Mutating a nanobody against an archaeal DUF424 protein

The target is a DUF424 family protein from Archaea.

Target sequence: MVIVGDDMVAKVRVNMFPCENKTEIEVVSNSDGDFIITVVSSCAKAKKFIEGLNPLSLTDLSNKSESKIFKKFIESDMSANCLVLSGVLTAGWVEAGMIARSMAKKGVPLSIEFIE

Starting nanobody, numbered sequentially along the chain: EVQLVESGGGVVQPGGSLRLSCAASGSTSGISLSAWYRQAPGKQRELVALILSTGTPLSADSVKGRFTISRVNAKDTVYLQMNSLRPEDTALYYCYMYQRVGGRITKYWGQGTLVTVSS

Backbone model:
């Protein structure tokens, strides 16, 4: 018999280089089918970007051409290669069920590694 | 303004199939995303599947390989084909549509259609 516990919270940590900022992003759904983001970050730009997104719709997570996430990222002072954008999408996808919680529980990072 | 009417719910045995329909009427131009959600008693409403106006579908991991969403643009009708049904699929299934006309965004919910999977 599997012991029933609380579901994993849809939460990710983004670690950036060379700036070394850390950003923790959590997404929860509400009863209207929208999504609410909370953020803890050492990066003021990331914090401003993320706090300005609420609330997110399913369209924001799934339709790139209509997504507030992409639009506001383009308008922001964020570096184009900052992984915070992907962090928001990943946490949102876990909460929406687009990434299985069992896969997220494995804790395997999404990463970009310098080689050579 | 858009009105959504779901149909096709019912009682089915485990392993069975059902096809849900969502008919949209009214001013339906600008609908860019349609989706099915479900809500089981005592649980939060959850996404089951969505389809973009481009025809690209996405499904929740819990139903991948079993449920298929599709759309008929000429009738503004969205379908959910549910195969290999399990008792945990028992829920009230809601149609959802997202409409953008100019800068105005409107979100529409149907009243829901009940699916019961039991032996």

All structures and binding outcomes here are computed predictions rather than measurements.

Relative to the starting design, our initial baseline, Y98N makes the predicted interaction with the target much stronger. In the binder's CDR3, Tyr98 rests against target Ser57 and Thr59. Asn98 still touches Thr59 and now hydrogen-bonds to both its backbone and its side chain. Binder Ser32 also trades its hydrogen bond to target Glu66 for bonds to Thr59 and Asn63. A compact amide seems to satisfy this polar patch better than a ring does. This candidate becomes the baseline.

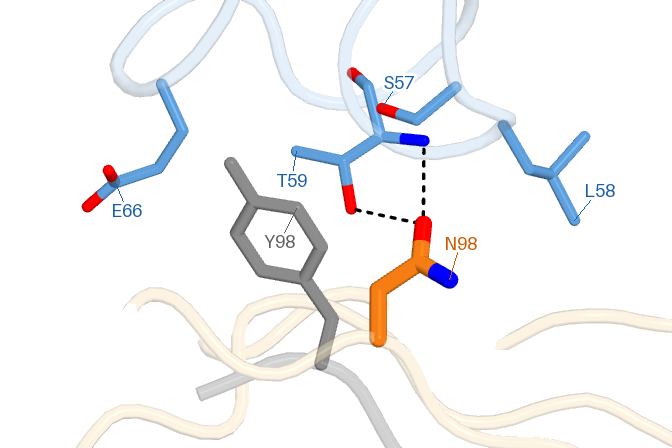
Y98N beside target Ser57, Leu58, Thr59 and Glu66, with the old side chain gray, the new one orange and target residues blue. The close-ups each come from a single predicted structure, whose polar contacts are dashed; a bond that most other predictions lack is treated as absent in the text.

By the model's reckoning, the L52Y variant is a far weaker binder than the baseline. Leu52, in CDR2, lies against target Ser62 and Asn63, and with tyrosine there the complex cannot be placed reliably. The larger, stiffer ring may not fit, and leucine stays.

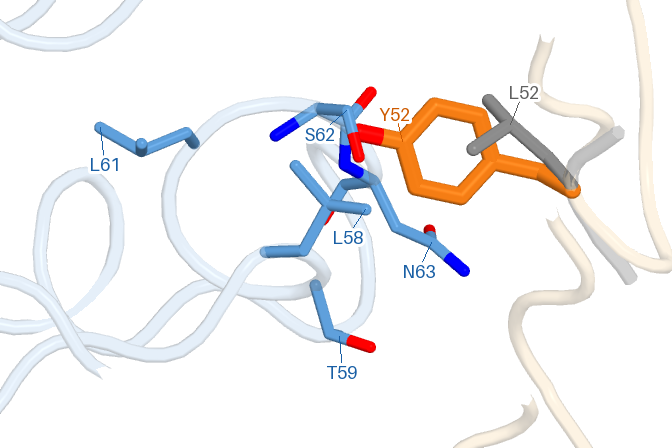
L52Y overlaid on the baseline pose, near target Leu58, Thr59, Ser62 and Asn63.

For L50Q, the computed binding verdict is strongly unfavorable. CDR2 residue Leu50 contacts target Leu58 and Ser62, while the glutamine candidate has no dependable binding geometry. A plausible cause is that an amide replaces the nonpolar surface meeting the target's leucine. The mutation is dropped.

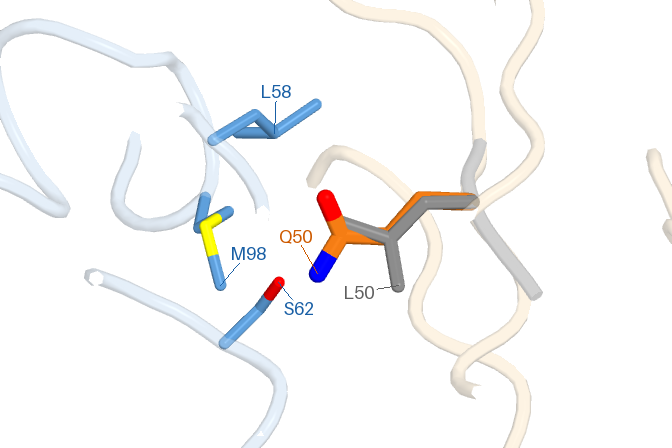
L50Q overlaid on the baseline pose, with target Leu58, Ser62 and Met98.

With Y96H and K107R, the binder is expected to hold the target far less tightly. Both sit in CDR3, where Tyr96 leans on target Leu58 and Lys107 forms salt bridges with target Asp32 and Asp34. No trustworthy complex emerges, and this candidate alone cannot divide the blame. Neither mutation is kept.

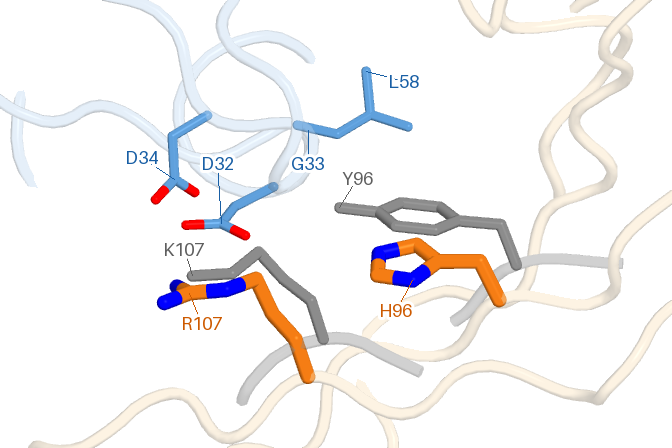
Y96H and K107R with target Asp32, Gly33, Asp34 and Leu58.

Relative to the baseline, L33P with R100Y makes the modelled interaction weaker. In CDR1, Pro33 preserves the leucine's contacts with target Leu58 and Thr59. In CDR3, Tyr100 merely touches target Glu66, where arginine makes a salt bridge and a hydrogen bond to the backbone. Binder Ser32 exchanges its contacts with target Thr59 and Asn63 for a backbone bond to Thr59, and binder Lys107 gains a bond to the backbone of target Asp32. The lost charge pair or proline's constraint on the loop could be responsible. The baseline stands.

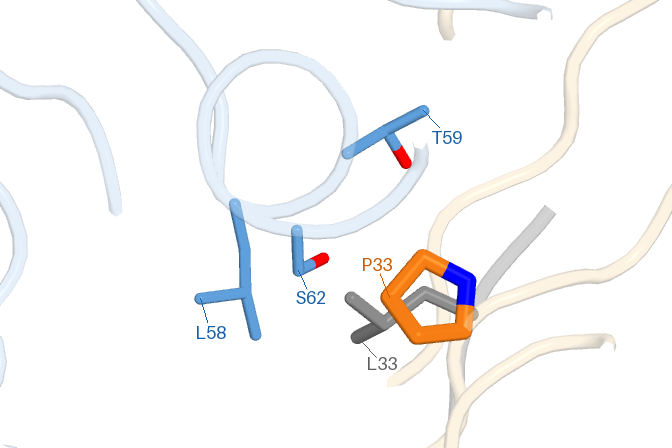
L33P next to target Leu58, Thr59 and Ser62.

The model rates the L50V variant a much weaker binder than the baseline. Valine is hydrophobic like leucine, yet gives no convincing docked arrangement. Being a carbon shorter, it may fail to reach target Leu58 and Ser62, which suggests that length matters here as well as chemistry. Leu50 remains.

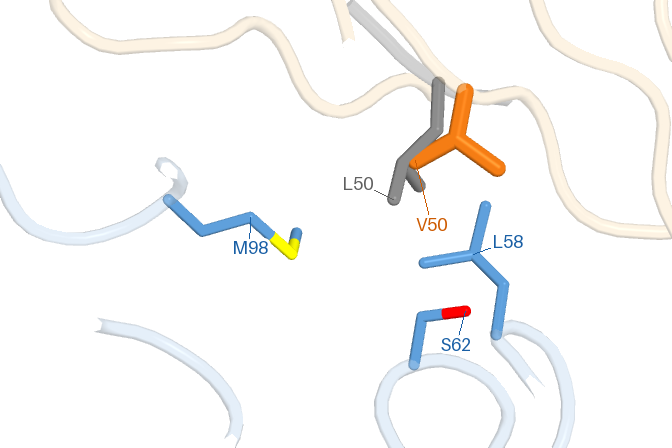
L50V facing target Leu58, Ser62 and Met98.

Turning to I105F, the predicted verdict is sharply unfavorable. Ile105 in CDR3 sits against target Ser57 and Thr59, and the phenylalanine version cannot be positioned with confidence. A broad ring may crowd a site that accommodates a smaller branched chain, so isoleucine is retained.

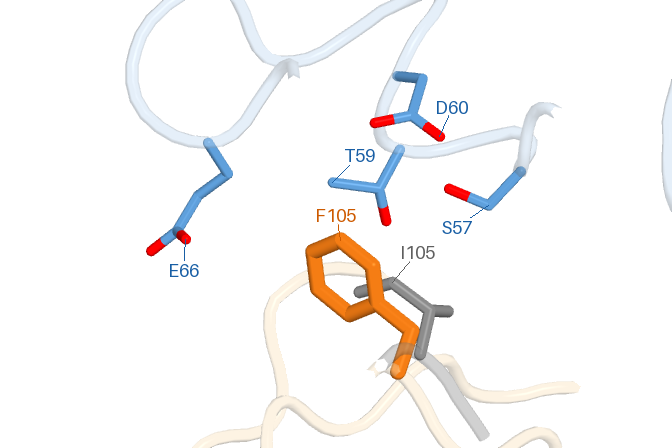
I105F with target Ser57, Thr59, Asp60 and Glu66.

With L52H and Y96L, the binder may well grip the target much less firmly, according to the prediction. The mutations alter the CDR2 contact with target Ser62 and Asn63 and the CDR3 contact with target Leu58. Either could spoil the fit, but the resulting complex is too uncertain to say which. Both are discarded.

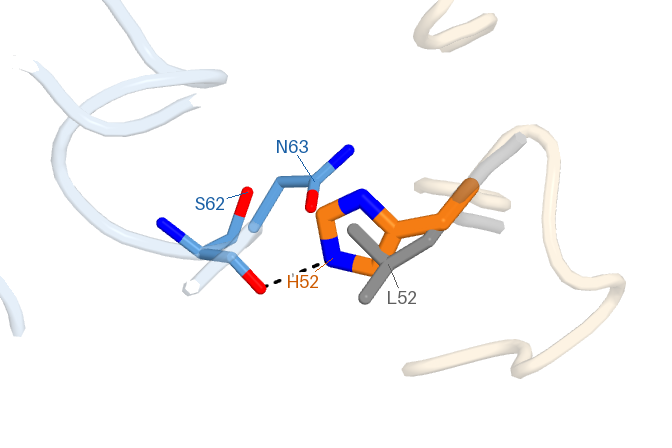
L52H beside target Ser62 and Asn63.

Compared with the baseline, S53L makes the computed interaction far weaker. Ser53 in CDR2 hydrogen-bonds to target Asn63. A leucine side chain cannot do that and also adds bulk, which may be why no reliable pose is found. The baseline is unchanged.

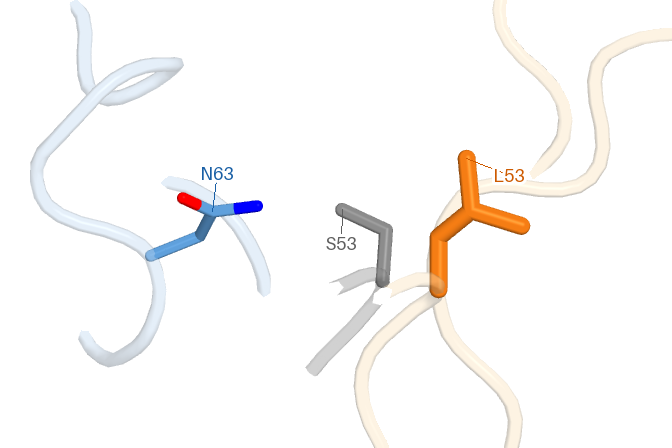
S53L opposite target Asn63.

As modelled, the variant carrying L52S and S53E is a much poorer binder than the baseline. Serine removes most of the side chain that meets target Ser62 and Asn63, while glutamate puts a long, charged group in place of Asn63's small hydrogen-bond partner. Without a credible complex or a separate test of each, the cause stays open. Neither goes forward.

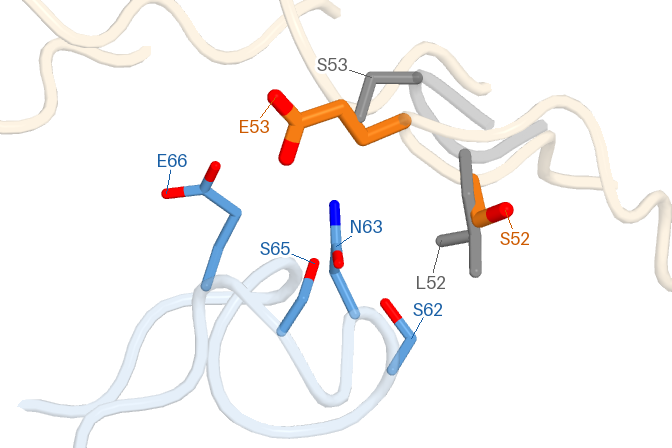
L52S and S53E overlaid on the baseline pose, with target Ser62, Asn63, Ser65 and Glu66.

For L58F, the predicted binding verdict is favorable. This is the binder's own position 58, in CDR2, and both leucine and phenylalanine there contact target Met98. Aromatic rings often pair well with methionine's polarizable sulfur, which may explain the gain. It comes even though two framework residues give something up: Tyr37 leaves target Leu58, and Asp61 loses its hydrogen bond to the backbone of target Ala100. L58F joins Y98N in the baseline.

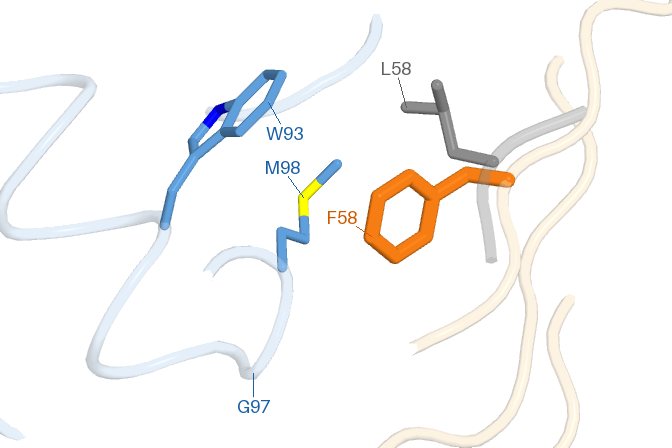
L58F near target Trp93, Gly97 and Met98.

With K107R alone, the binder is predicted to bind the target far less avidly. Lys107 lies along target Asp32, Gly33 and Asp34, forming a salt bridge with Asp34. Arginine keeps that bridge but touches only Asp34. New contacts from binder Tyr37 to target Leu58 and binder Arg100 to target Glu66 do not compensate. Charge is apparently not enough, and the slimmer lysine may follow this surface better. It stays.

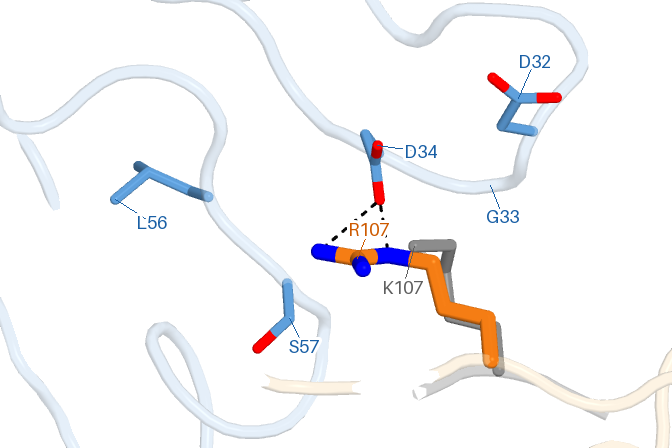
K107R with target Asp32, Gly33, Asp34, Leu56 and Ser57.

Relative to the baseline, S32T with S53D makes the predicted interaction stronger. In CDR1, Thr32 keeps serine's hydrogen bond and packing with target Thr59 and its backbone bond to Asn63, and adds contact with Glu66. Binder Asp53 preserves the hydrogen bond to target Asn63, although it brings a negative charge close to Glu66. Threonine's extra methyl may improve packing, or aspartate may be the better hydrogen-bond acceptor, but neither can be credited separately. Both enter the baseline.

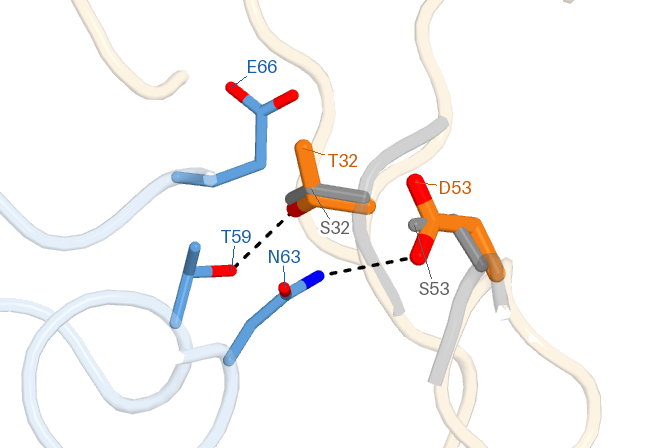
S32T and S53D beside target Thr59, Asn63 and Glu66.

By the model's estimate, the D53N variant is a far weaker binder than the baseline. Asparagine is about the size of aspartate, could in principle still bond to target Asn63, and removes the like charge near target Glu66. Even so, the prediction settles on no dependable complex. The contacts do not explain this result, and Asp53 is kept.

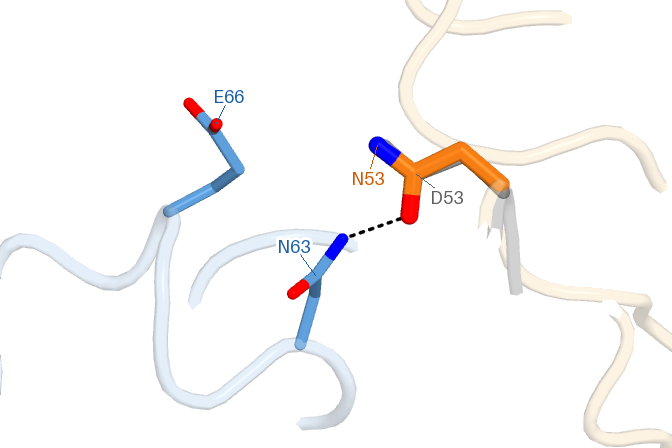
D53N with target Asn63 and Glu66.

For L33F together with F58L, the computed verdict is heavily unfavorable. The first enlarges a CDR1 side chain nestled against target Leu58 and Thr59, and the second undoes the earlier gain at target Met98. The binder's placement becomes uncertain. The reversal probably contributes, so the cost of Phe33 itself is unknown. The pair is set aside.

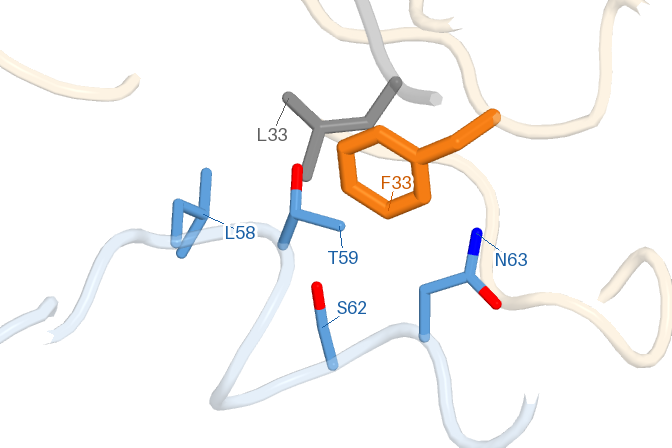
L33F near target Leu58, Thr59, Ser62 and Asn63.

With F58Y and N98W, the binder is expected to attach much more weakly. Tyrosine adds a hydroxyl to the ring beside target Met98, and bulky tryptophan replaces the asparagine bonded to target Thr59. No reliable structure results. Trouble at binder position 98 would agree with the earlier preference for asparagine over tyrosine, but the two mutations are not separated. Neither is adopted.

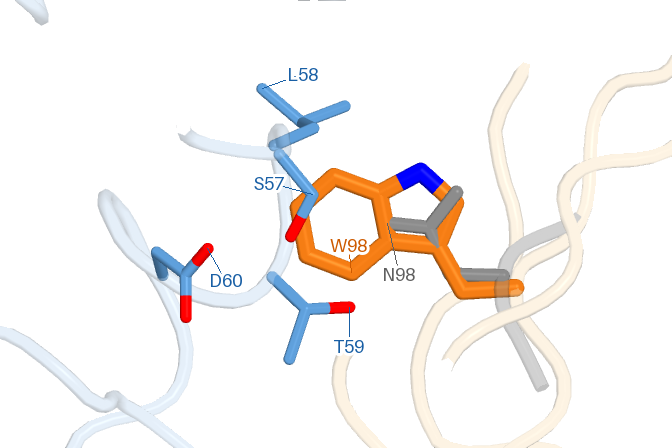
N98W overlaid on the baseline pose, with target Ser57, Leu58, Thr59 and Asp60.

Relative to the baseline, R100K makes the modelled interaction neither appreciably stronger nor weaker. Lysine reproduces arginine's salt bridge to target Glu66 and the hydrogen bond to its backbone, and also rests against that residue. Unlike binder position 107, this site seems content with either positive side chain. With no clear gain, Arg100 stays.

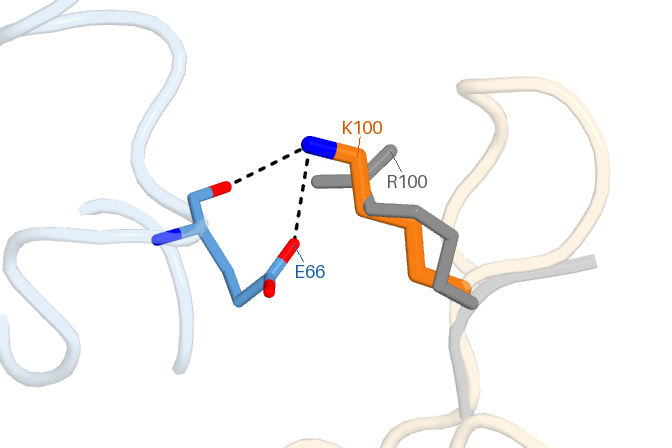
R100K facing target Glu66.

By the model's reckoning, the L50R variant is about as good a binder as the baseline. Leu50 at this stage contacts target Leu58 and Met98. Arginine only grazes those residues and Ser62, and binder Leu33 loses contact with target Thr59. Arginine's long hydrocarbon stem may partly stand in for leucine where glutamine and valine do not, but those were tried on an earlier baseline, and the sparse contacts do not account for the tolerance. Leu50 is retained.

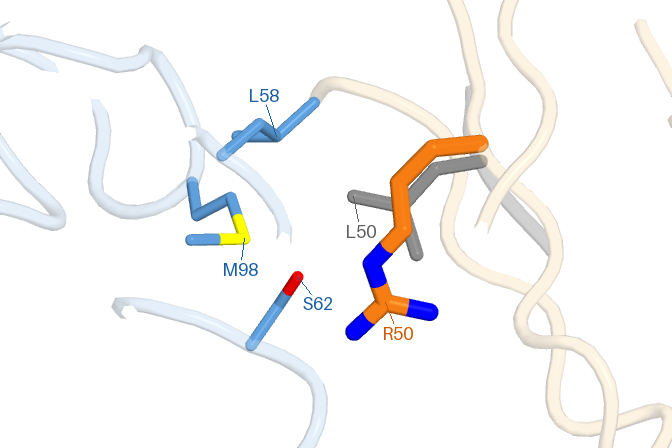
L50R with target Leu58, Ser62 and Met98.

For T32D with Y96R, the predicted verdict is strongly unfavorable. Binder Asp32 keeps the hydrogen bonds to target Thr59 and Asn63, but loses threonine's packing and puts another negative charge near Glu66. Binder Arg96 only brushes target Gly33 and Leu58, whereas tyrosine rests against Leu58. Binder Asn98 also loses its packing on target Thr59 and its bond to that backbone, and binder Ile105 leaves target Ser57. Repulsion and looser packing may both contribute, and neither mutation is kept.

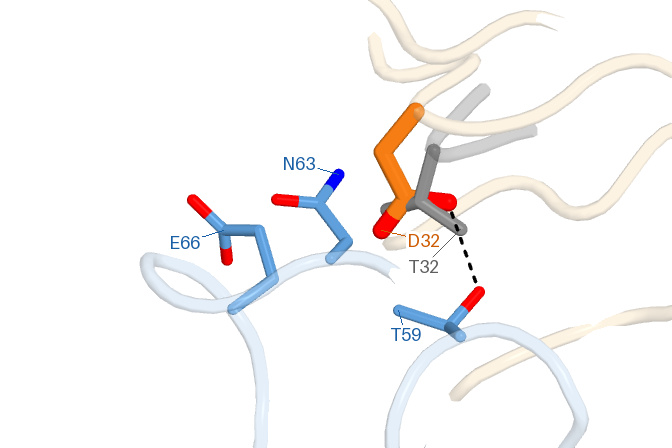
T32D beside target Thr59, Asn63 and Glu66.

The best design overall carries S32T, S53D, L58F and Y98N. Its interface is modelled with confidence, and it is predicted to bind far better than the starting nanobody.

Final sequence: EVQLVESGGGVVQPGGSLRLSCAASGSTSGITLSAWYRQAPGKQRELVALILDTGTPFSADSVKGRFTISRVNAKDTVYLQMNSLRPEDTALYYCYMNQRVGGRITKYWGQGTLVTVSS

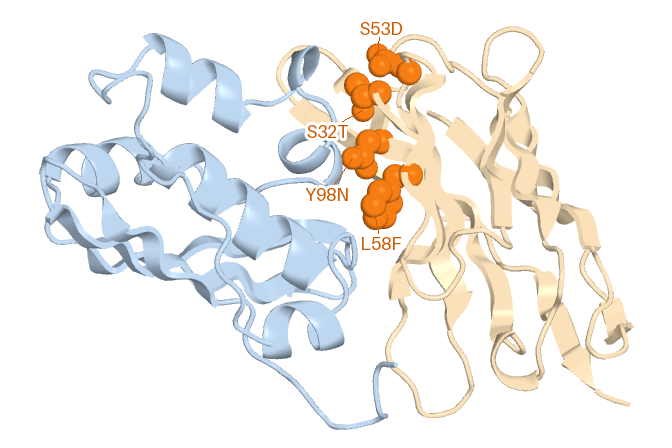
The final complex, with the target pale blue, the binder pale orange and side chains that differ from the start as orange spheres.

Against this target, the predictions favor compact polar side chains around target Thr59 and Asn63. Asparagine at binder position 98 gives the clearest gain, and Thr32 with Asp53 helps as a pair. The target's acidic residues call for positive partners: arginine or lysine at binder position 100 for Glu66, and specifically lysine at 107 for the stretch from Asp32 to Asp34.

For packing, the favored binder covers target Leu58 with Leu33, Leu50 and Tyr96, and meets target Met98 with Phe58 and Leu50. Medium-sized aliphatic chains suit the nearby surfaces, with binder Leu52 on target Ser62 and Asn63, and binder Ile105 on target Ser57 and Thr59.

The predictions argue against tyrosine at binder position 52, phenylalanine at 105, large rings at 98, glutamine or valine at 50, and leucine or asparagine at 53. They also warn against assuming that a similar side chain is a safe one, since L50V, D53N and K107R all look conservative and each carries a large predicted cost.